# Mutating a helical minibinder against a bacterial molybdenum cofactor carrier

The target was a bacterial molybdenum cofactor carrier, or possibly one domain of that protein. The binding site lay mostly on its loops, with a helix along one side, and combined aromatic side chains with several charged ones. The binder was a helical minibinder of 83 residues. All structures and binding effects described here were computed, and none has been checked by experiment.

Target sequence: MIRQIVSGGQTGVDRAALDFAIKHGIDYFGFIPRNRRAEDGRIPDTYTFLVETESYDYRVRTVKNLIYADGTLIIYRYLIGGTRLTYQKCKELGKPLYLIAINRDFDFLKEREKFNNWLKNHRVSILNVAGNRESEARGIYGVSFRLLEHLLLPLEPKDSR

Starting binder sequence: QRSEREREESRRELERMLAWLALLEAALDNGQITTAEMRRALEPIEEHVRARGGDSDPELLEAAREEIERLRAKVDRLERQAQ

Computed backbone of the complex, before any changes:
């Protein structure tokens, strides 16, 4: 169903999406700032399938990513900074948008059904994943990684490794 | 241990790179990336392919090299047409 995960390469939700894609053999892509800029320094070269824009401005790559993708998933604790920009631009441009606010009692099965219906209804096969950077919402990397596994992987029994 | 898994991993990586090149070309054709972005994206791919000599599948490796050169020529042509 999802053919490609798109990410801006930032810490937090962005990085979780890249690591999720790599761990599970899902193709990824992303526009990233010039010089592979992120809040933790330079985005590691191990994330090979990324395209630097000509701008150091995070906002330029954020807008290019959401335009490139079929739809955007925002995982967030706070709708601020680049996360708010993504939200606003998706609304402004009429791009399909799905929001997941992180809380303690998250019901993954219910959210999974709603999210997968959203993917079908909007024919989303290239999914942009955005949300808070780690400094804005500590711990969001791990939460986002596990959330993506619950949303996008089959529910079949675990392998016997 | 190292022989079979290493060969399969190298083959899979070359296949991923060929798929990535096809994706980049489609994005270029659809106006989703610029020729400058494409040129920048090709550089690390070419370096990666060049570093993969040795026991890799020689036909697949040559296909990747040829595709990279074809895409560079395409970018050069498009940039000239935009002048």
């Amino acid at each position: 169903m999802i053919r490609q995960i798109v990410s801006g390469g930032q810490t937090g939700v962005d990085r979780a999406a890249l690591d999720f894609a790599i761990k599970h053999g899902i193709d990824y892509f992303g526009f990233i700032p010039r010089n592979r800029r992120a809040e933790d320094g330079r985005i590691p070269d191990t994330y090979t399938f990324l395209v630097e824009t000509e701008s150091y401005d995070y906002r330029v790559r954020t807008v290019k990513n959401l335009i490139y993708a079929d739809g955007t998933l925002i995982i967030y604790r706070y709708l601020i900074g680049g996360t708010r920009l993504t939200y606003q631009k998706c609304k402004e441009l009429g791009k399909p948008l799905y929001l997941i606010a992180i809380n303690r009692d998250f019901d993954f099965l219910k959210e999974r059904e709603k999210f997968n219906n959203w993917l079908k209804n909007h024919r989303v096969s290239i999914l942009n994943v955005a949300g808070n950077r780690e400094s804005e919402a500590r711990g969001i990397y791990g939460v986002s990684f596990r959330l993506l596994e619950h949303l996008l992987l089959p529910l079949e029994p675990k392998d016997s490794r | 241990q190292r022989s079979e898994r290493e060969r399969e991993e190298s083959r899979r990586e070359l296949e991923r790179m060929l798929a990535w090149l096809a994706l980049l070309e489609a994005a270029l054709d659809n106006g989703q990336i610029t020729t400058a972005e494409m040129r920048r994206a090709l550089e690390p791919i070419e370096e990666h392919v060049r570093a993969r000599g040795g026991d890799s599948d020689p036909e697949l490796l040559e296909a990747a090299r040829e595709e990279i050169e074809r895409l560079r020529a395409k970018v050069d042509r498009l940039e000239r047409q935009a002048q």

In the starting model, Trp20 on the binder's helix 1 rested against target Phe29, Phe49 and Val51, and binder Leu23 also met Phe29. In the loop that followed, Gln32 lay against target Tyr68 and Ile33 against target Phe31. On helix 2, Glu37 touched target Val51 and formed a salt bridge with target Lys64, while Arg40 paired with target Glu54 close to the like charge of target Arg34. Each round introduced mutations into the running best, initially this design, and compared the variant with it.

## The target's aromatic patch and Lys64

Round 1 introduced L23Y, which was predicted to weaken binding. Leu23 had made a nonpolar contact with target Phe29, whereas the tyrosine variant could not be placed on the target reliably. Aromatic rings often pair well, but this position may have been too confined for a rigid ring with a polar tip.

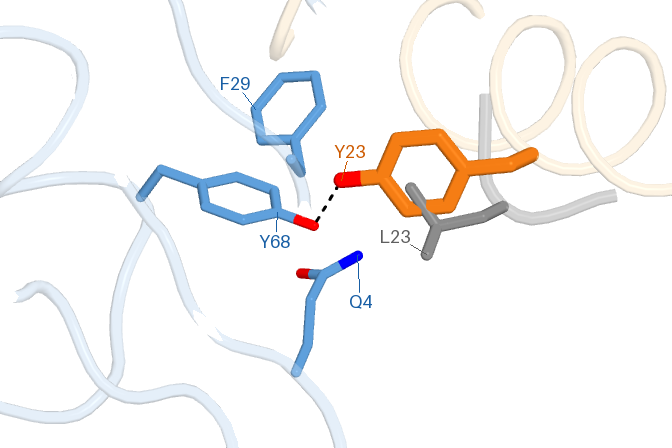
L23Y near target Gln4, Phe29 and Tyr68, with the old side chain in gray, the new one in orange and target residues in blue. Each close-up shows one of several predicted models, with close polar atoms joined by dashes; the text counts only contacts that most of the models share.

With E37I in round 2, computed binding went down. Glu37 had both touched target Val51 and balanced the charge of target Lys64. Isoleucine might suit a valine neighbor, but it cannot form a salt bridge, a plausible reason for the decline. The variant's binding geometry was uncertain, so its contacts could not be assigned.

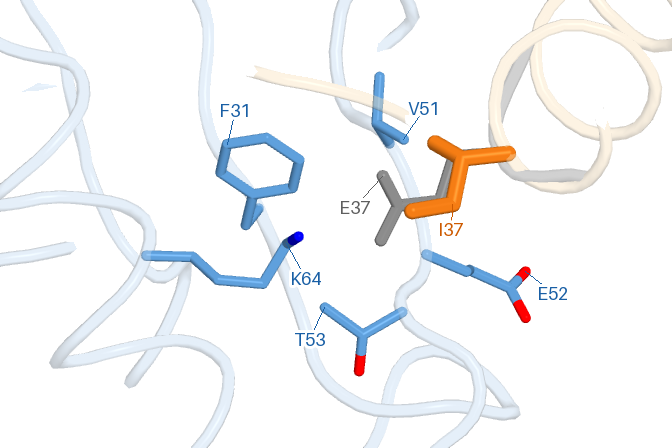
E37I, superimposed on the earlier design's pose, with target Phe31, Val51, Glu52, Thr53 and Lys64.

The I33W variant of round 3 was expected to be a weaker binder. Ile33 had sat against target Phe31, and with tryptophan in its place no dependable arrangement of the complex emerged. The much larger indole may not have fitted between the binder's loop and the target.

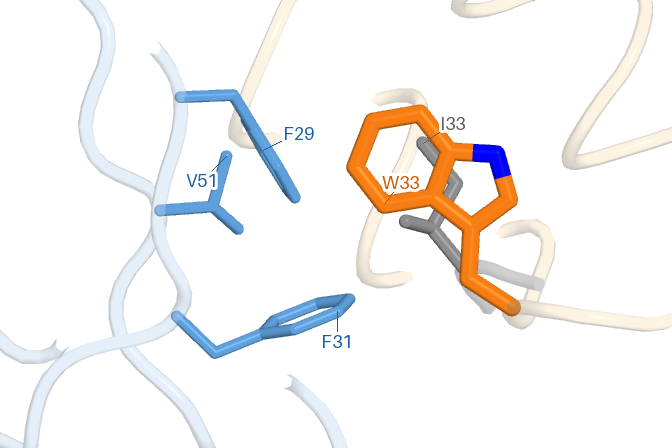
I33W beside target Phe29, Phe31 and Val51.

Round 4 tested Q32L, and the variant was predicted to bind more weakly. Gln32 had lain against the ring of target Tyr68, a surface that could in principle welcome leucine. The modeled complex was too uncertain to explain the result, although leucine's shorter, branched shape may have been a poor match.

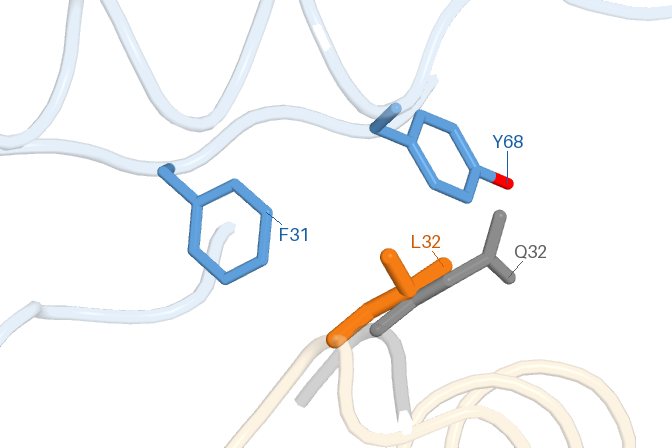
Q32L with target Phe31 and Tyr68.

## Binder helices 2 and 3 and the flanks of the site

In round 5, Q81A was predicted to be tolerated, with essentially no change in binding. Position 81 lay near the end of binder helix 3, and neither glutamine nor alanine made lasting contact with the target. The running best was left unchanged.

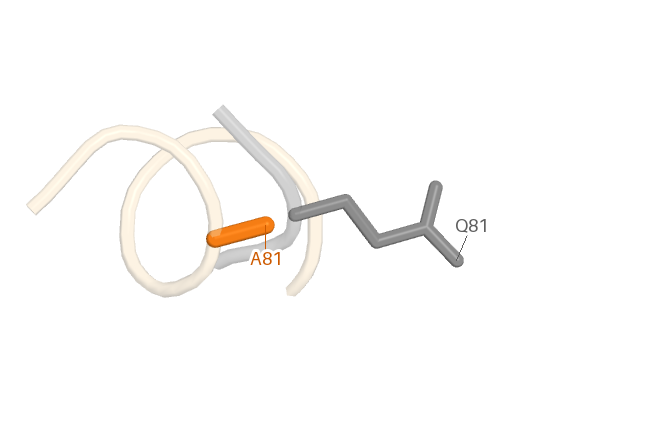
Q81A, with no target residue near enough to be drawn.

A41Q, in round 6, was predicted to be severely damaging. Ala41 on helix 2 had no persistent target contact, yet the glutamine variant lacked a well-defined binding mode. The contacts did not account for this. One possibility was that a small side chain let helix 2 approach the target loop around Val51, and a longer, polar one obstructed it.

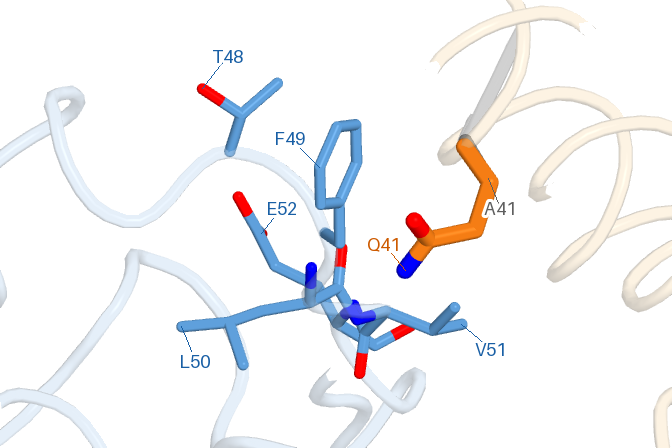
A41Q, overlaid on the earlier design's pose, beside the target segment from Thr48 to Glu52.

Round 7 combined R16M+Q32L+R40M, and computed binding fell sharply. Binder Arg16 had grazed target Phe49, Gln32 had met Tyr68, and Arg40 had formed a salt bridge with Glu54. Methionine at position 40 would remove any repulsion from target Arg34, but also that salt bridge. The variant could not be positioned with confidence. Q32L had already been unfavorable alone, but the further decline could not be pinned on one mutation.

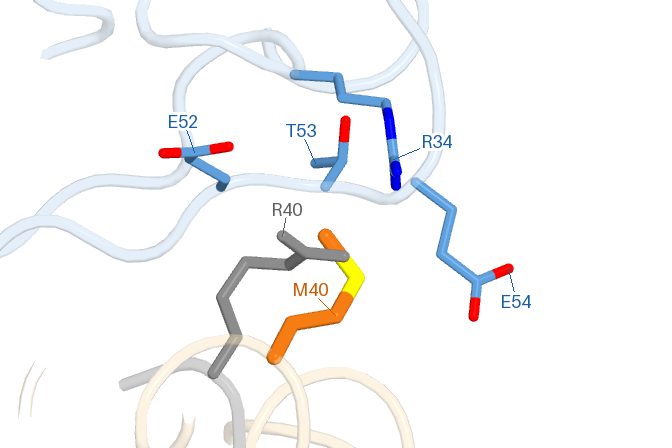
R40M with target Arg34, Glu52, Thr53 and Glu54.

## The binder surface facing target Tyr68

Round 8 introduced A27L, which was predicted to strengthen binding greatly. Ala27 on helix 1 had made no sustained contact, whereas leucine reached both Phe29 and Tyr68 of the target. It probably filled a nonpolar gap between the two rings that alanine was too short to occupy.

The surrounding interface also adjusted. Binder Arg16 and Met17 settled against target Phe49, and Gln32 gave up its contact with Tyr68 while gaining a backbone hydrogen bond to target Lys64. The salt bridge from binder Glu37 to Lys64 was lost. The A27L variant became the running best.

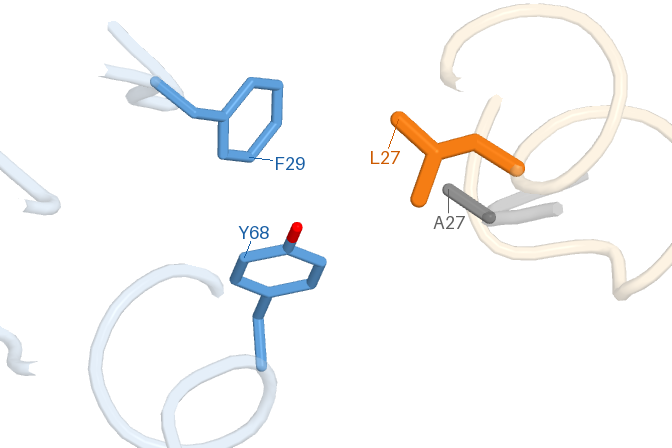
A27L with target Phe29 and Tyr68.

Q32M followed in round 9, and the variant was expected to be a stronger binder. Methionine retained the backbone hydrogen bond to target Lys64 and added side-chain contacts with target Phe31 and Tyr68. Binder Glu37 regained its salt bridge with Lys64, although Met17 lost touch with target Phe49.

A long, flexible, unbranched side chain may have followed the aromatic surface in a way that leucine could not. Leucine had been tested before A27L, however, so the comparison was not exact. Q32M was carried forward.

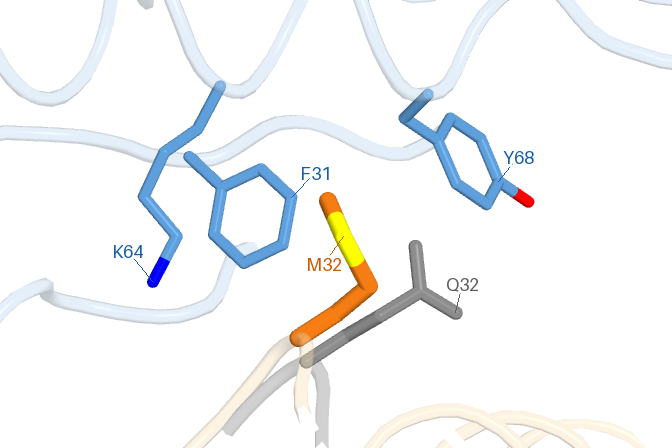
Q32M with target Phe31, Lys64 and Tyr68.

## The charged edge and the target's Phe29 face

Round 10 repeated E37I in the new running best, where it was predicted to be highly damaging. Binder Glu37 now lay against target Thr53 and Glu54, accepted a hydrogen bond from the Glu54 backbone and paired with Lys64. Isoleucine kept only a contact with Glu54. Removing the negative charge near Glu54 apparently did not repay the loss of the hydrogen bond and salt bridge, in keeping with round 2.

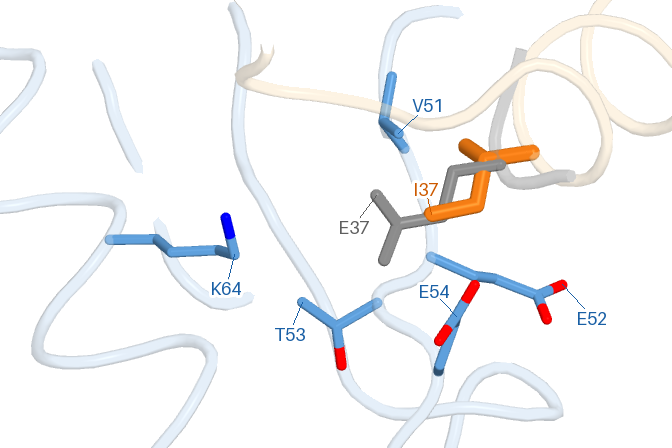
E37I with target Val51, Glu52, Thr53, Glu54 and Lys64.

In round 11, L23V was predicted to weaken binding substantially. Binder Leu23 by then touched both Phe29 and Tyr68 of the target, and the shorter valine held neither contact. Valine is also less favorable in a helix. Together with the tyrosine result, this suggested a position closely matched to leucine in size and shape.

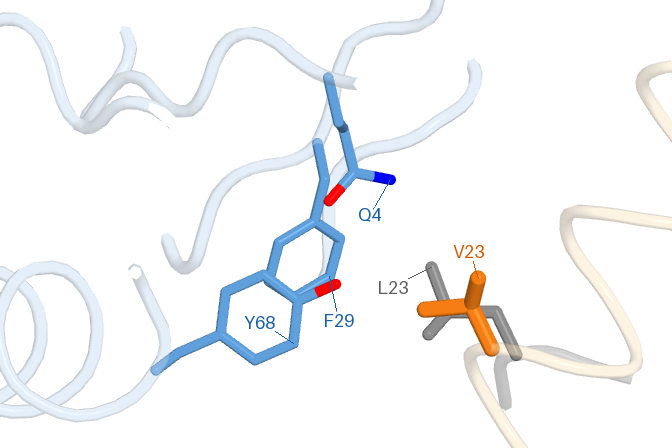
L23V near target Gln4, Phe29 and Tyr68.

The T34Q+A36R+I45F variant of round 12 was expected to be a much weaker binder. Thr34 in the binder's loop had formed a hydrogen bond with target Glu54, which glutamine did not maintain. Ala36 had only brushed Glu54, whereas arginine lay against it and formed a salt bridge, though close to the positive charge of target Arg34. Binder Arg40 also gained a salt bridge with Glu54. Ile45 had made marginal contact with target Thr48, and phenylalanine met both Thr48 and Phe49.

The added contacts therefore did not translate into better computed binding. The lost hydrogen bond or the crowding of positive charges could have contributed, but no variant separated the three mutations.

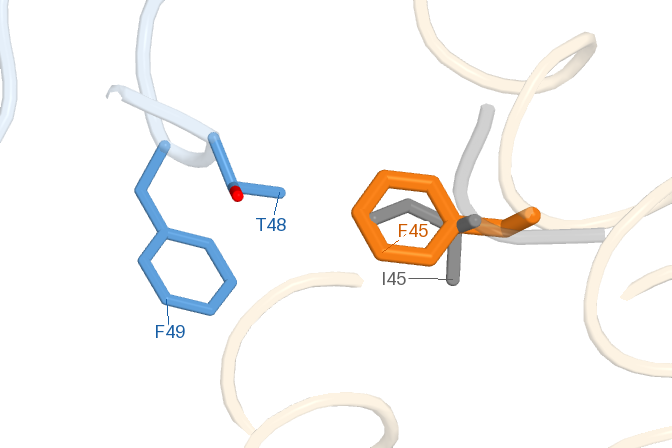
I45F with target Thr48 and Phe49.

## Binder helix 1 and its neighboring loop

Round 13 tested R16M alone, and computed binding stayed about the same. Both arginine and methionine lay against target Phe49, suggesting that a long aliphatic chain was sufficient for this contact, with or without a charge. With no predicted gain, the running best kept Arg16.

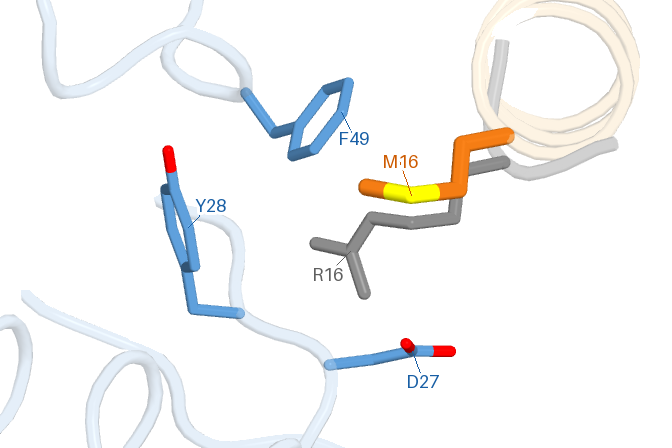
R16M with target Asp27, Tyr28 and Phe49.

W20V, in round 14, sent computed binding steeply down. Binder Trp20 had spanned target Phe29, Phe49, Leu50 and Val51, of which valine reached only Phe49. New contacts appeared from binder Met17 to target Phe49, from Met32 to Ile67 and from Ala41 to Val51. These apparently could not replace a large ring at the center of the nonpolar patch.

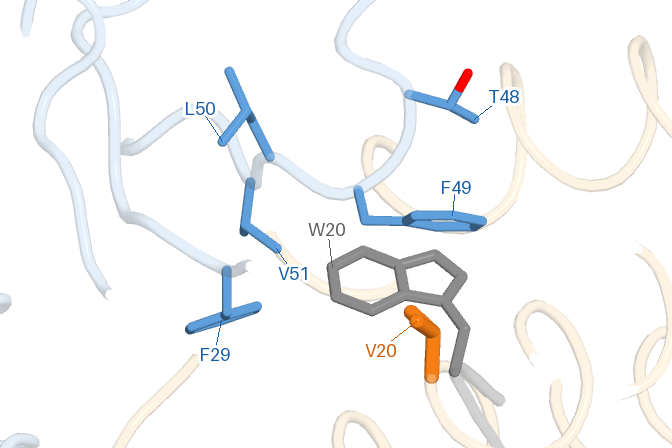
W20V with target Phe29 and the segment from Thr48 to Val51.

Round 15 brought together R16I+L27M+E37Q, and the variant was predicted to bind far more weakly. In the running best, Arg16 met target Phe49, Leu27 lay among target Phe29, Phe31 and Tyr68, and Glu37 engaged Thr53, Glu54 and Lys64. No trustworthy complex was obtained for the variant. Glutamine can form hydrogen bonds but lacks the charge for a salt bridge, so the result agreed with a preference for glutamate at position 37. Either of the other mutations could also have been responsible.

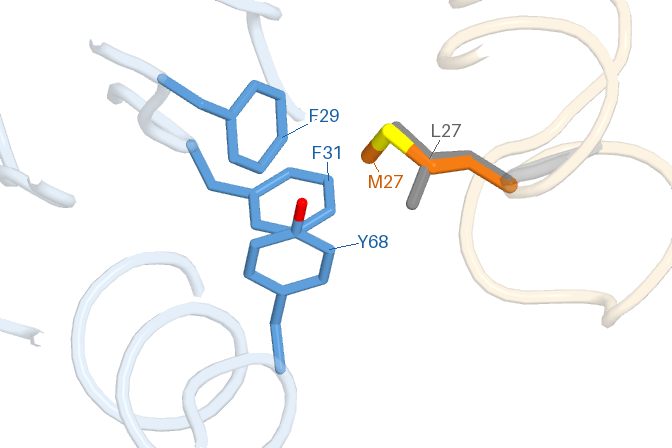
L27M, superimposed on the earlier design's pose, with target Phe29, Phe31 and Tyr68.

In round 16, L24E was predicted to be strongly damaging. Binder Leu24 had only skimmed target Val51, and the glutamate variant had no reliable placement. So light a contact did not explain the size of the effect. A charge here may have been costly to bury beside the nonpolar patch, or may have disturbed the packing of the binder's own helices.

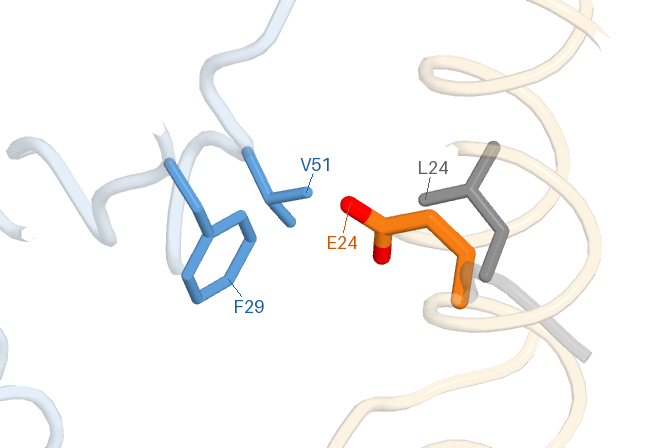
L24E, overlaid on the earlier design's pose, with target Phe29 and Val51.

The W20Y variant of round 17 was predicted to bind more tightly. Tyrosine preserved tryptophan's contacts with target Phe29, Phe49 and Val51, and replaced the packing against Leu50 with a hydrogen bond to that residue's backbone. Binder Met17 also returned to target Phe49. Unlike valine, tyrosine kept a broad aromatic face, and its hydroxyl probably added an anchor at the edge of the patch. This variant became the running best.

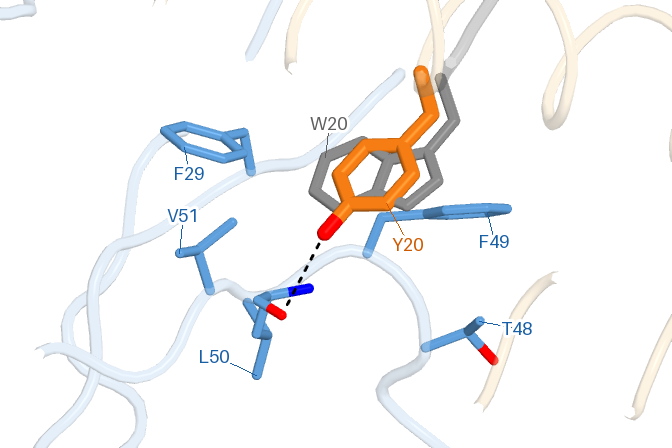
W20Y with target Phe29, Thr48, Phe49, Leu50 and Val51.

Round 18 introduced E13Q+A19R+I33V, a combination predicted to be advantageous. Neither Glu13 nor Ala19 of the binder had been in regular contact with the target. Gln13 now lightly touched target Phe49, and Arg19 formed a salt bridge with target Asp27. Val33 kept the contact with target Phe31 that isoleucine had made. The new charge pair was a plausible source of the gain, but the mutations were not tested separately. All three were retained.

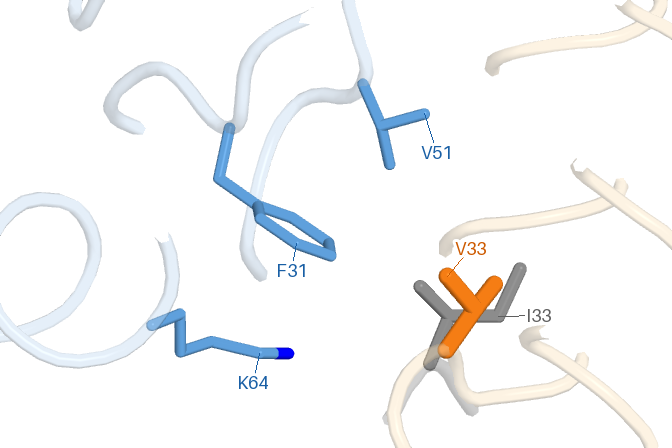
I33V with target Phe31, Val51 and Lys64.

## The complete interface

The best design overall came from round 18 and carried E13Q+A19R+W20Y+A27L+Q32M+I33V. It was expected to be a much stronger binder than the starting design, and its interface was modeled with confidence.

Final binder sequence: QRSEREREESRRQLERMLRYLALLEALLDNGMVTTAEMRRALEPIEEHVRARGGDSDPELLEAAREEIERLRAKVDRLERQAQ

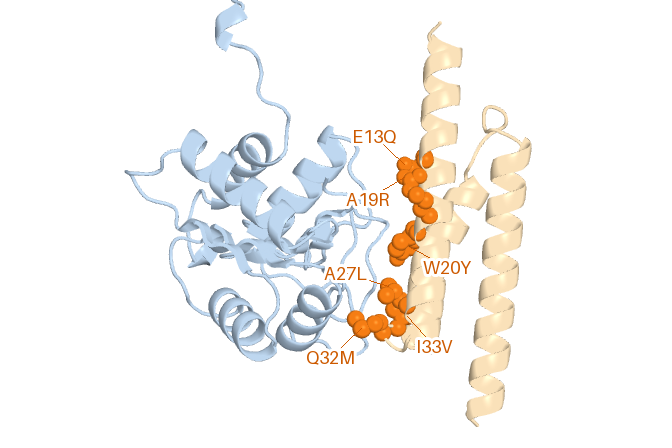
The whole final complex, with the target in pale blue, the binder in pale orange and side chains that differ from the start as orange spheres.

The predictions favored close nonpolar coverage of target Phe29, Phe31, Phe49, Val51 and Tyr68. Binder position 20 called for an aromatic ring, best of those tried a tyrosine that also bonded to the target's Leu50 backbone. Leucines at 23 and 27 covered Phe29 and Tyr68, while a flexible methionine at 32 and a compact aliphatic residue at 33 met Phe31. Binder Arg16, Met17 and Ile45 surrounded Phe49.

At the rim, the models favored glutamate at binder position 37, paired with target Lys64 and the Glu54 backbone. The final design also placed Arg16 and Arg19 against target Asp27, Arg40 against Glu52 and His48 against Thr48, although the individual value of these polar contacts was not established.

The predictions argued against shrinking positions 20 or 23, placing bulky rings at 23 or 33, using leucine at 32 and making 37 nonpolar. They also disfavored glutamate at 24 and glutamine at 41, where the original nonpolar residues mattered despite making little direct contact with the target.